# Mutating a nanobody against a phosphopantetheine-binding protein

The target, a phosphopantetheine-binding protein from Dactylosporangium: MSVDVERDALREELFAMVSRSTGGALESGESFGVATEFPDTGMTSISYLELIDGLETKYGVVVDLESDGLRLTSIDKVVDFLLEQGVAA

The starting nanobody: QVQLVETGGGLVQPGGSLKLSCAASGSTSGIKSMGWYRQAPGKQRELVATMLGGIPLFSEDSVKGRFTISRDNAKNTVYLQMNSLKPEDTAVYYCNALRRGGTIQEYWGQGTQVTVSS

Modelled complex:
Amino acid sequence: MSVDVERDALREELFAMVSRSTGGALESGESFGVATEFPDTGMTSISYLELIDGLETKYGVVVDLESDGLRLTSIDKVVDFLLEQGVAA
Amino acid sequence: QVQLVETGGGLVQPGGSLKLSCAASGSTSGIKSMGWYRQAPGKQRELVATMLGGIPLFSEDSVKGRFTISRDNAKNTVYLQMNSLKPEDTAVYYCNALRRGGTIQEYWGQGTQVTVSS
């Protein structure tokens, strides 16, 4: 499986996770894409923490918000973080 | 349980400044977010700013340039520096904390009044 196919698979999974964490308020589209910064979308701290919990549960990663937080502010940044942790789609 | 105590509210003239403080006590291990919401008369409570780990989150651009949020993790205290205050900033300001345990737990302070008037 090519890296581009793996990245697209992770993007789709992460869009779904963000949708669930935000109760459907953030969906992939023209206003919310892979580079959109979560802080600029009105994402709440609760939704953000639910997303982080979801990452740890689904992918088996450990997130330290103090040291990792700025690397987790968009879909593509999260994809990069997961790939660096050895996660495969 | 987590207890949140706000201080620093008061009456100030337009253009003035206030610094709010909120200290957390009790089971503070696991607090991942501390911040501020406000509720003006006749309006719903709204986010002002919160610090999630190292990430500041603000409700709107209009407060982002005037307000600064900071956190002293050793004291479990969050601060809101409010500059260039306007009458529309008049509200009760509530401290909020999110604690991560088995589930995400949310805590609220009792609130502190900020009044911006001549």

The target site was mostly helical, with nonpolar residues such as P39, I46, Y48, L49, L65 and L70 alongside the polar S45 and the acidic E50, D53, E56 and E66. Residues are numbered sequentially along each chain, without an antibody scheme.

All three of the nanobody's binding loops reached this surface. In CDR1, K32 lay against target L49 and S33 hydrogen-bonded to target S45. In CDR2, L52, I55 and L57 gathered around target Y48. In CDR3, L98 and I104 met target L49, while R100 formed salt bridges with target D53 and E56.

Every structure here was predicted, and every verdict on binding was computed from those models rather than measured.

## G to A at position 54

Predicted binding was much stronger with G to A at position 54. The original CDR2 glycine had only grazed target L65 and E66. Alanine packed against target E66 and L70, and its backbone formed a hydrogen bond with the backbone of target L65. The added methyl group probably filled a small space while limiting the loop's flexibility. This mutant became the best design so far.

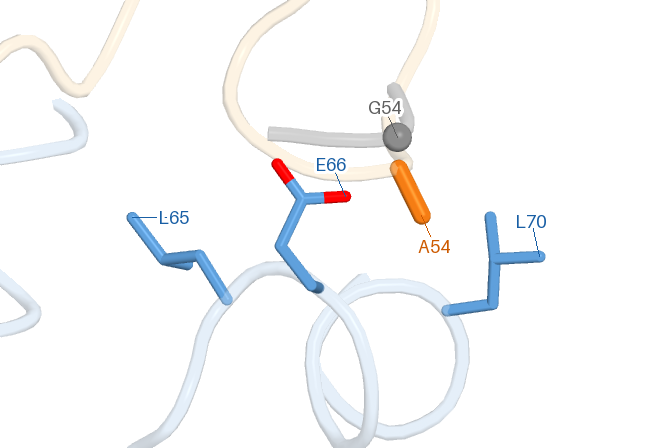
G to A at position 54 near target L65, E66 and L70, with the old side chain in gray, the new one in orange and target residues in blue. The close-ups each come from a single predicted structure, whose polar contacts are dashed; the description keeps to bonds found in a majority of the models.

## L to R at position 52

Changing L to R at position 52 was predicted to weaken binding severely. This CDR2 leucine had rested on target Y48, L49 and L65, a largely nonpolar patch that would offer little compensation for burying a charge. The mutant could not be placed reliably on the target, so that explanation remained an inference. Leucine stayed.

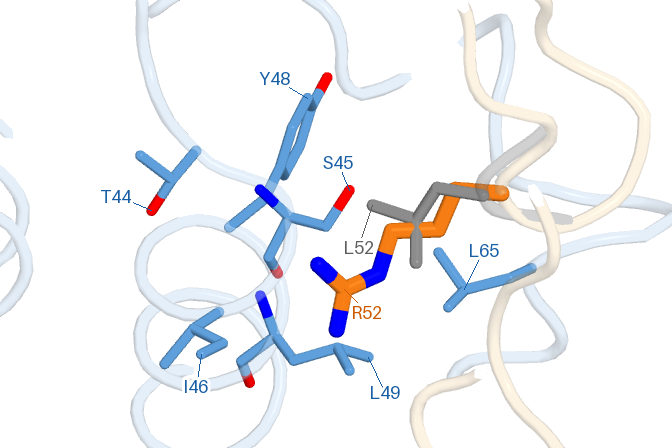
L to R at position 52, overlaid on the earlier design's pose near target Y48, L49 and L65.

## G to R at position 53

The mutant with G to R at position 53 underperformed badly in silico. Glycine, in CDR2, had made only faint contact with target L65 and E66. Although arginine could in principle pair with that glutamate, no trustworthy model of the complex emerged. The loop may have had no room for so large a residue, and glycine was kept.

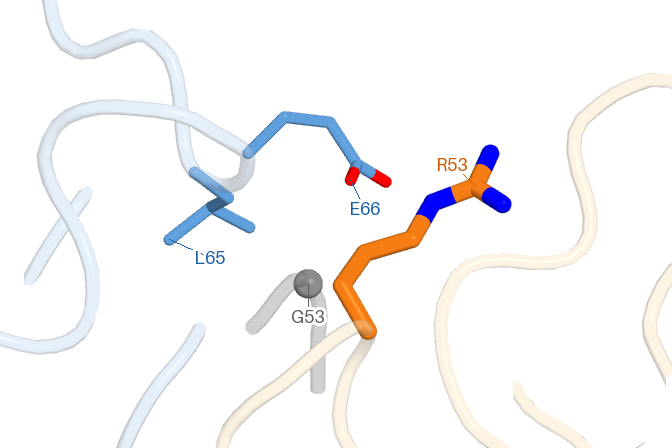
G to R at position 53 beside target L65 and E66.

## L to K at position 57

The predicted effect of L to K at position 57 was strongly negative. Leucine in this CDR2 position had packed against target P39, S45 and Y48, whereas lysine hydrogen-bonded to the backbone of target T41 and M43. Binder L52 shifted from target L65 toward S45, and binder A54 lost its backbone hydrogen bond. The new polar contacts apparently could not replace the nonpolar fit, and the mutation was dropped.

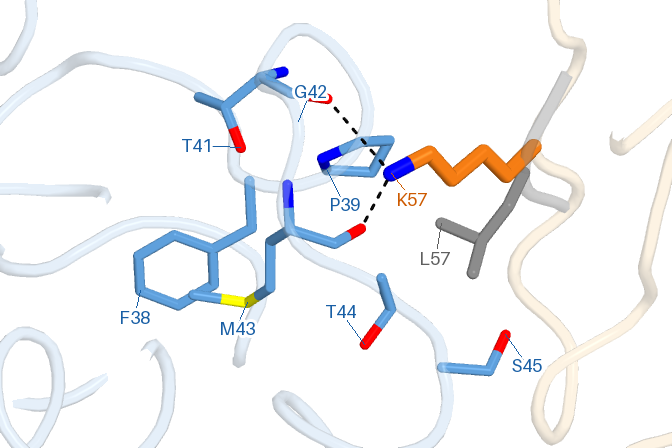
L to K at position 57 near target P39, T41, M43 and S45.

## I to Y at position 104

With I to Y at position 104, predicted binding was about the same. The CDR3 isoleucine had touched target L49. Tyrosine kept that contact, reached target I46 and hydrogen-bonded to target D53. However, binder L57 lost touch with target S45, and binder R100 lost its salt bridge to target E56. Gains and losses may have canceled, and isoleucine remained.

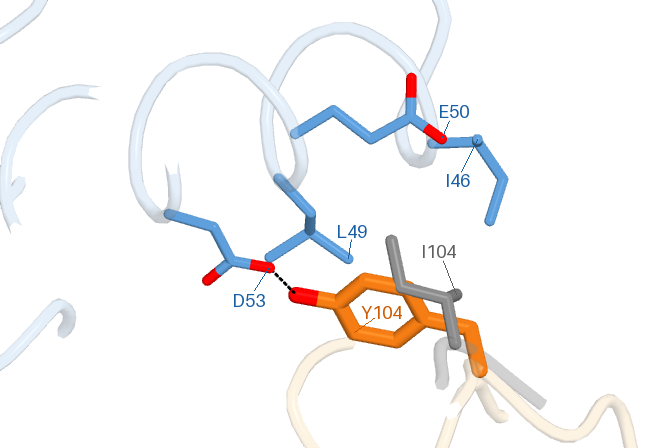
I to Y at position 104 among target I46, L49, E50 and D53.

## L to Q at position 57

Substituting L to Q at position 57 was expected to hurt binding greatly. Glutamine exchanged the packing on target P39, S45 and Y48 for a hydrogen bond to the target's M43 backbone. Binder T50 gained a hydrogen bond to target S45, but binder A54 again lost its backbone link. Since glutamine is neutral, lysine's charge seemed unlikely to have been the whole problem at this position. Leucine was retained.

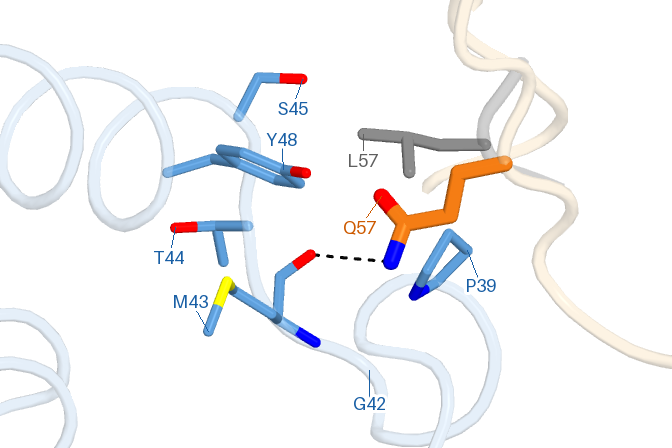
L to Q at position 57 near target P39, M43, S45 and Y48.

## G to K at position 53

Predicted binding was far weaker after G to K at position 53. Unlike glycine, lysine packed against target L65 and E66 and formed a salt bridge with the latter. Yet the neighboring binder A54 lost both its backbone hydrogen bond and its packing on target E66 and L70. An attractive charge pair had apparently come at the cost of the loop's seating, so the mutation was discarded.

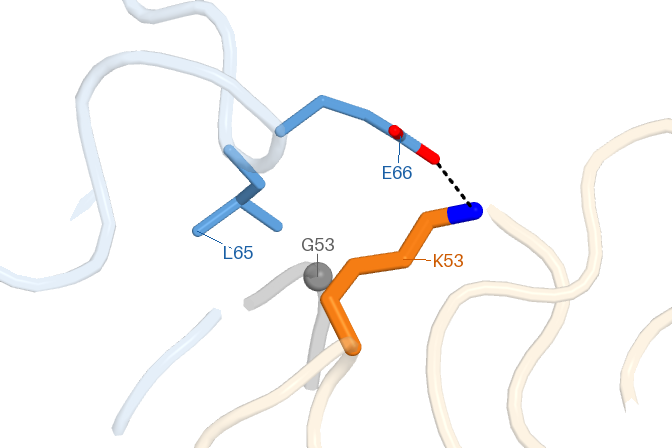
G to K at position 53 beside target L65 and E66.

## R to Y at position 100

Changing R to Y at position 100 left predicted binding essentially unchanged. The CDR3 arginine had lain against target D53 and formed salt bridges with it and target E56. Tyrosine offered only a hydrogen bond to target D53. This suggested that the salt bridges added little, as often happens where water competes for charged groups. The best design so far kept its arginine.

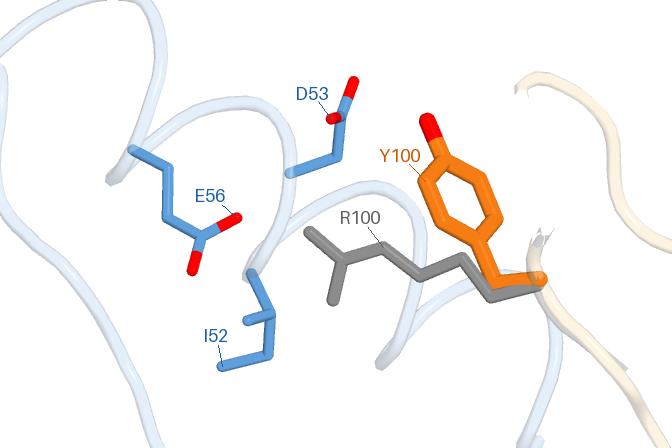
R to Y at position 100 near target I52, D53 and E56.

## I to T at position 55

The mutation I to T at position 55 was predicted to weaken binding sharply. The CDR2 isoleucine had covered target Y48, G69 and T73, while the smaller, more polar threonine packed only on target L70. Binder K75 picked up target E66, but binder L52 and A54 both lost their hold on target L65. Isoleucine's nonpolar bulk probably helped position the whole loop, and it was kept.

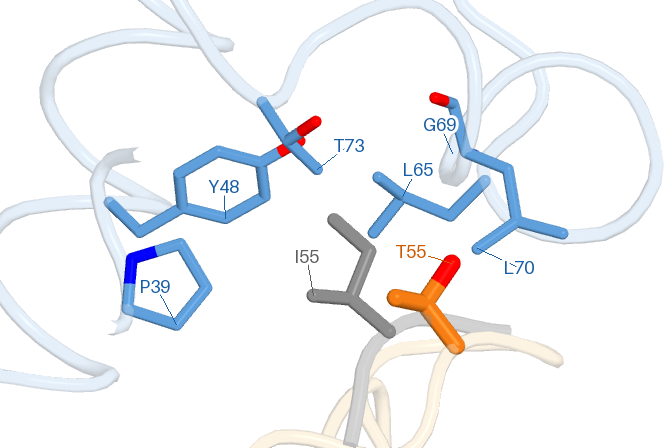
I to T at position 55 near target Y48, G69, L70 and T73.

## R to L at position 100

The mutant carrying R to L at position 100 outperformed the best design so far in silico. Leucine gave up arginine's salt bridges but still packed against target D53, and binder K32 gained a contact with target L65. A compact nonpolar side chain may have settled here more easily than arginine or tyrosine, with no polar group to strip of water. The mutation was carried forward alongside A54.

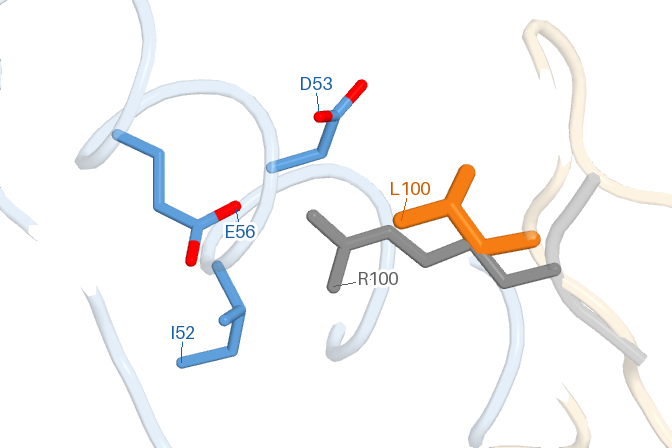
R to L at position 100 near target I52, D53 and E56.

## P to I at position 56

The predicted effect of P to I at position 56 was positive. Proline in CDR2 had brushed target P39 and L70, and isoleucine brushed only the former, while binder A54 lost its packing on target E66. These contacts did not explain the gain, though removing proline's ring may have relaxed the loop. The best design so far now carried A54, I56 and L100.

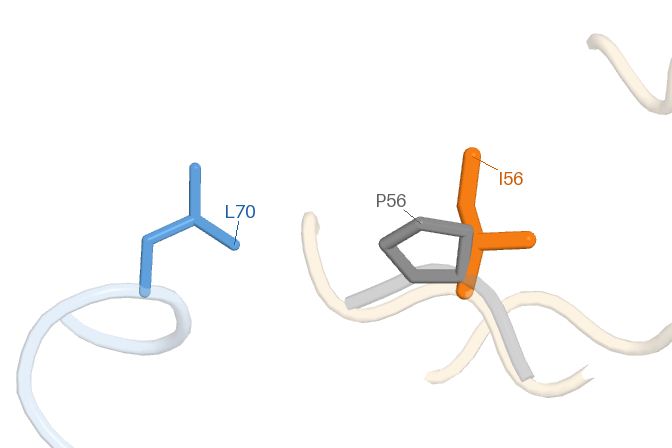
P to I at position 56 near target L70.

## Q to E at position 105

Introducing Q to E at position 105 made little difference to predicted binding. Neither residue at this CDR3 position contacted the target consistently, so the added negative charge probably lay too far from the site's acidic residues to matter. Glutamine stayed.

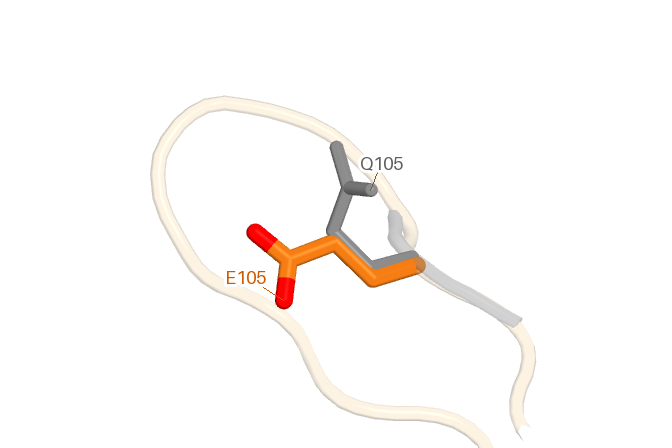
Q to E at position 105, with no target residue close enough to be drawn.

## G to A at position 53

Changing G to A at position 53 was expected to hurt binding considerably. Alanine packed on target L65 and E66, which glycine had only skimmed. Binder A54 lost its backbone hydrogen bond, however, and the binder's N73 and L100 lost contacts with target E66 and D53, respectively. Even a methyl group seemed too much here, either for lack of space or because the loop needed backbone angles that favor glycine. The mutation was set aside.

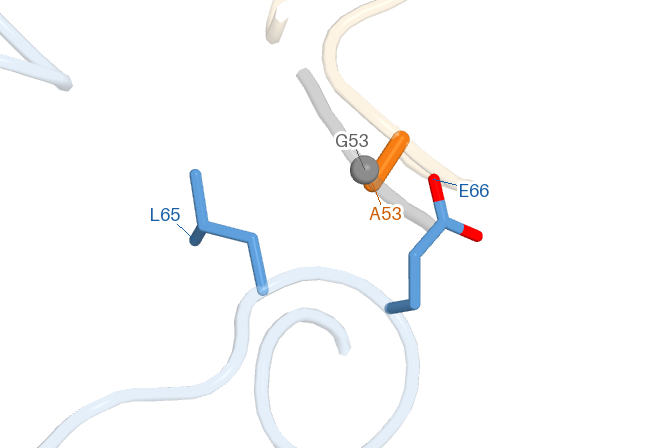
G to A at position 53 beside target L65 and E66.

## I to L at position 104

Predicted binding was weaker with I to L at position 104. Isoleucine had packed on target L49 and E50, but leucine moved to target I46, and binder L100 came away from target D53. The two isomers differ only in branching, so shape probably mattered. Tyrosine, tolerated earlier, had reached target I46 without giving up L49. Isoleucine was retained.

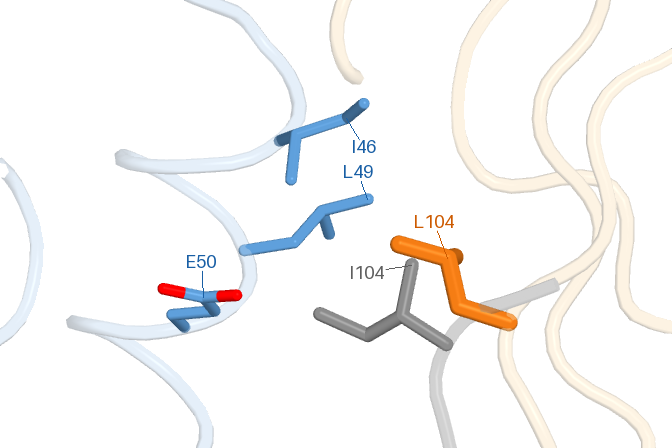
I to L at position 104 among target I46, L49 and E50.

## A to S at position 54

The mutant with A to S at position 54 performed about equally in silico. Serine preserved the backbone hydrogen bond to target L65 and the packing on target L70, and it added hydrogen bonds to the backbone of target L65, E66 and L70. These may only have repaid the cost of removing its hydroxyl from water. Either small side chain seemed to fit, and alanine remained.

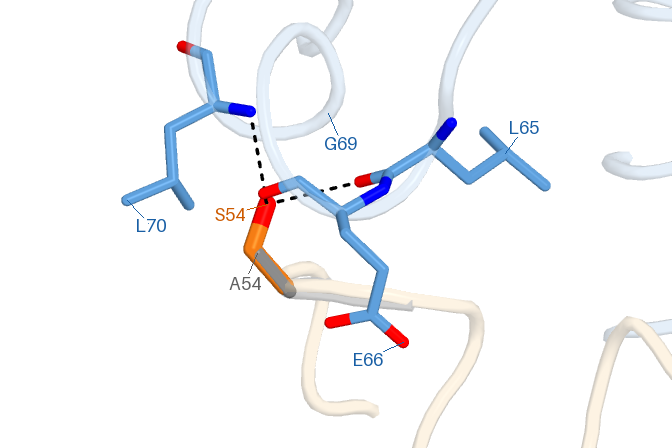
A to S at position 54 near target L65, E66, G69 and L70.

## L to P at position 52

The predicted effect of L to P at position 52 was heavily negative. Proline touched target S45 and Y48 but abandoned target L49 and L65. Binder A54 lost its backbone hydrogen bond and its packing, and binder L57 slipped from target Y48 to T44. Although nonpolar, proline probably lacked leucine's reach and distorted the loop. The mutation was not kept.

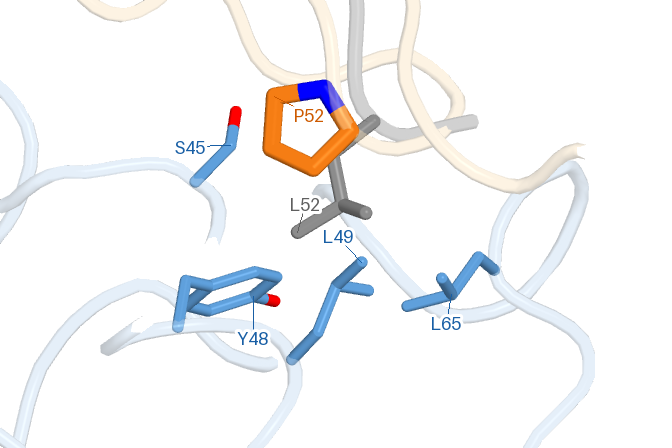
L to P at position 52 among target S45, Y48, L49 and L65.

## G to D at position 53

Binding was predicted to be much weaker with G to D at position 53. Like glycine, aspartate scarcely contacted target L65 and E66, but binder A54 lost its backbone hydrogen bond, binder K32 left target L49 and binder L57 left target Y48. Repulsion from target E66 may have contributed, although the similar results with positive and neutral residues pointed to a need for glycine itself. Glycine stayed.

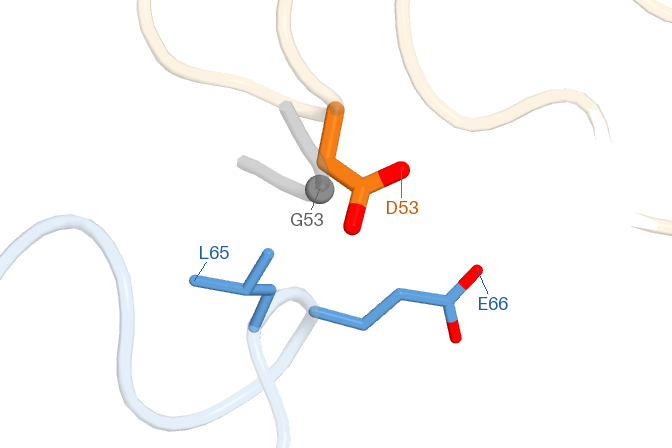
G to D at position 53 beside target L65 and E66.

## L to R at position 100

The reversal L to R at position 100 underperformed in silico. Arginine restored the salt bridges to target D53 and E56, but binder L52 and L98 both lost contact with target L49, and binder I104 with target E50. Forming the charge pairs apparently disturbed more valuable packing. The preference for leucine thus held with binder I56 present, and leucine remained.

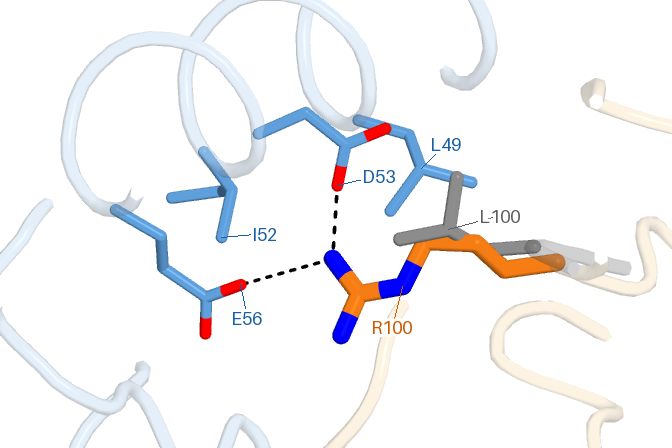
L to R at position 100 near target L49, I52, D53 and E56.

## L to S at position 57

The mutation L to S at position 57 was predicted to weaken binding greatly. Serine barely reached target P39 and no longer packed on target S45 or Y48, while binder L52 lost target L49. As with glutamine, a new hydrogen bond from binder T50 to target S45 did not compensate. Polar residues, long or short, seemed unable to stand in for leucine, which was kept.

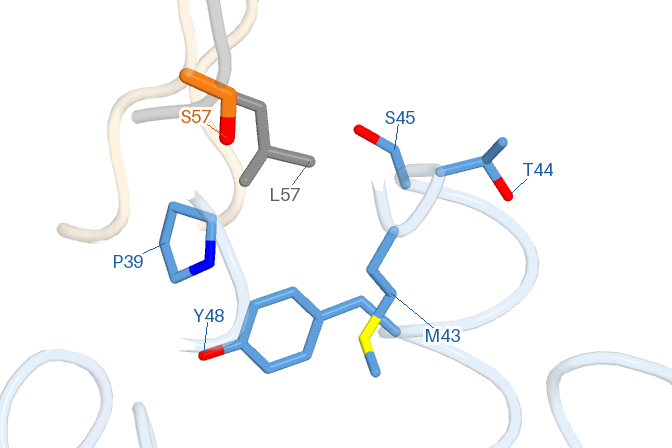
L to S at position 57 near target P39, S45 and Y48.

## The final design and what the target favors

The best design overall combined G to A at position 54, P to I at position 56 and R to L at position 100. Its interface was modeled with confidence, and its predicted binding was much stronger than that of the starting nanobody.

The final sequence: QVQLVETGGGLVQPGGSLKLSCAASGSTSGIKSMGWYRQAPGKQRELVATMLGAIILFSEDSVKGRFTISRDNAKNTVYLQMNSLKPEDTAVYYCNALRLGGTIQEYWGQGTQVTVSS

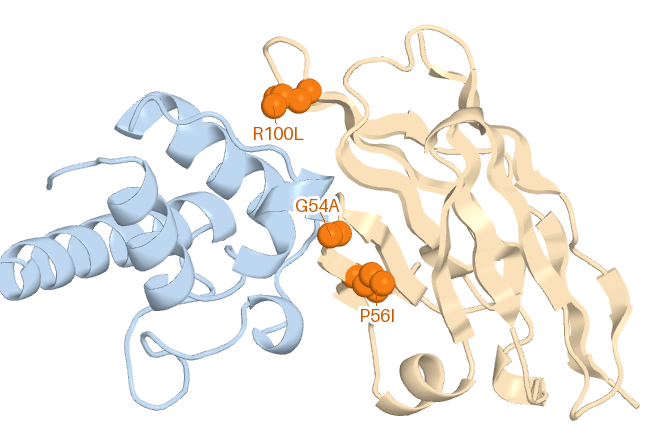
The final complex, with the target in pale blue, the binder in pale orange and the side chains that differ from the start as orange spheres.

The predictions favored a closely fitted, nonpolar CDR2. Binder L52, I55 and L57 surrounded target Y48 and extended to target L49, L65, G69 and P39. Every replacement tried at these positions, whether charged, polar or proline, greatly weakened predicted binding. Between them, the loop was best served by glycine at 53 and a small residue, alanine or serine, at 54, whose backbone bonded to target L65. At 56, isoleucine was preferred to proline despite little direct contact.

In CDR3, the models favored leucine over arginine at 100 and isoleucine over leucine at 104, with tyrosine tolerated at either position. Binder K32 and L98 also covered target L49, and the framework residues R71 and N73 made a salt bridge and a hydrogen bond to target E66, though none of these was mutated.

Above all, the predictions argued against adding a side chain at binder position 53, and against giving up nonpolar packing or the backbone bond to target L65 for a new salt bridge or side-chain hydrogen bond, even on a target this acidic.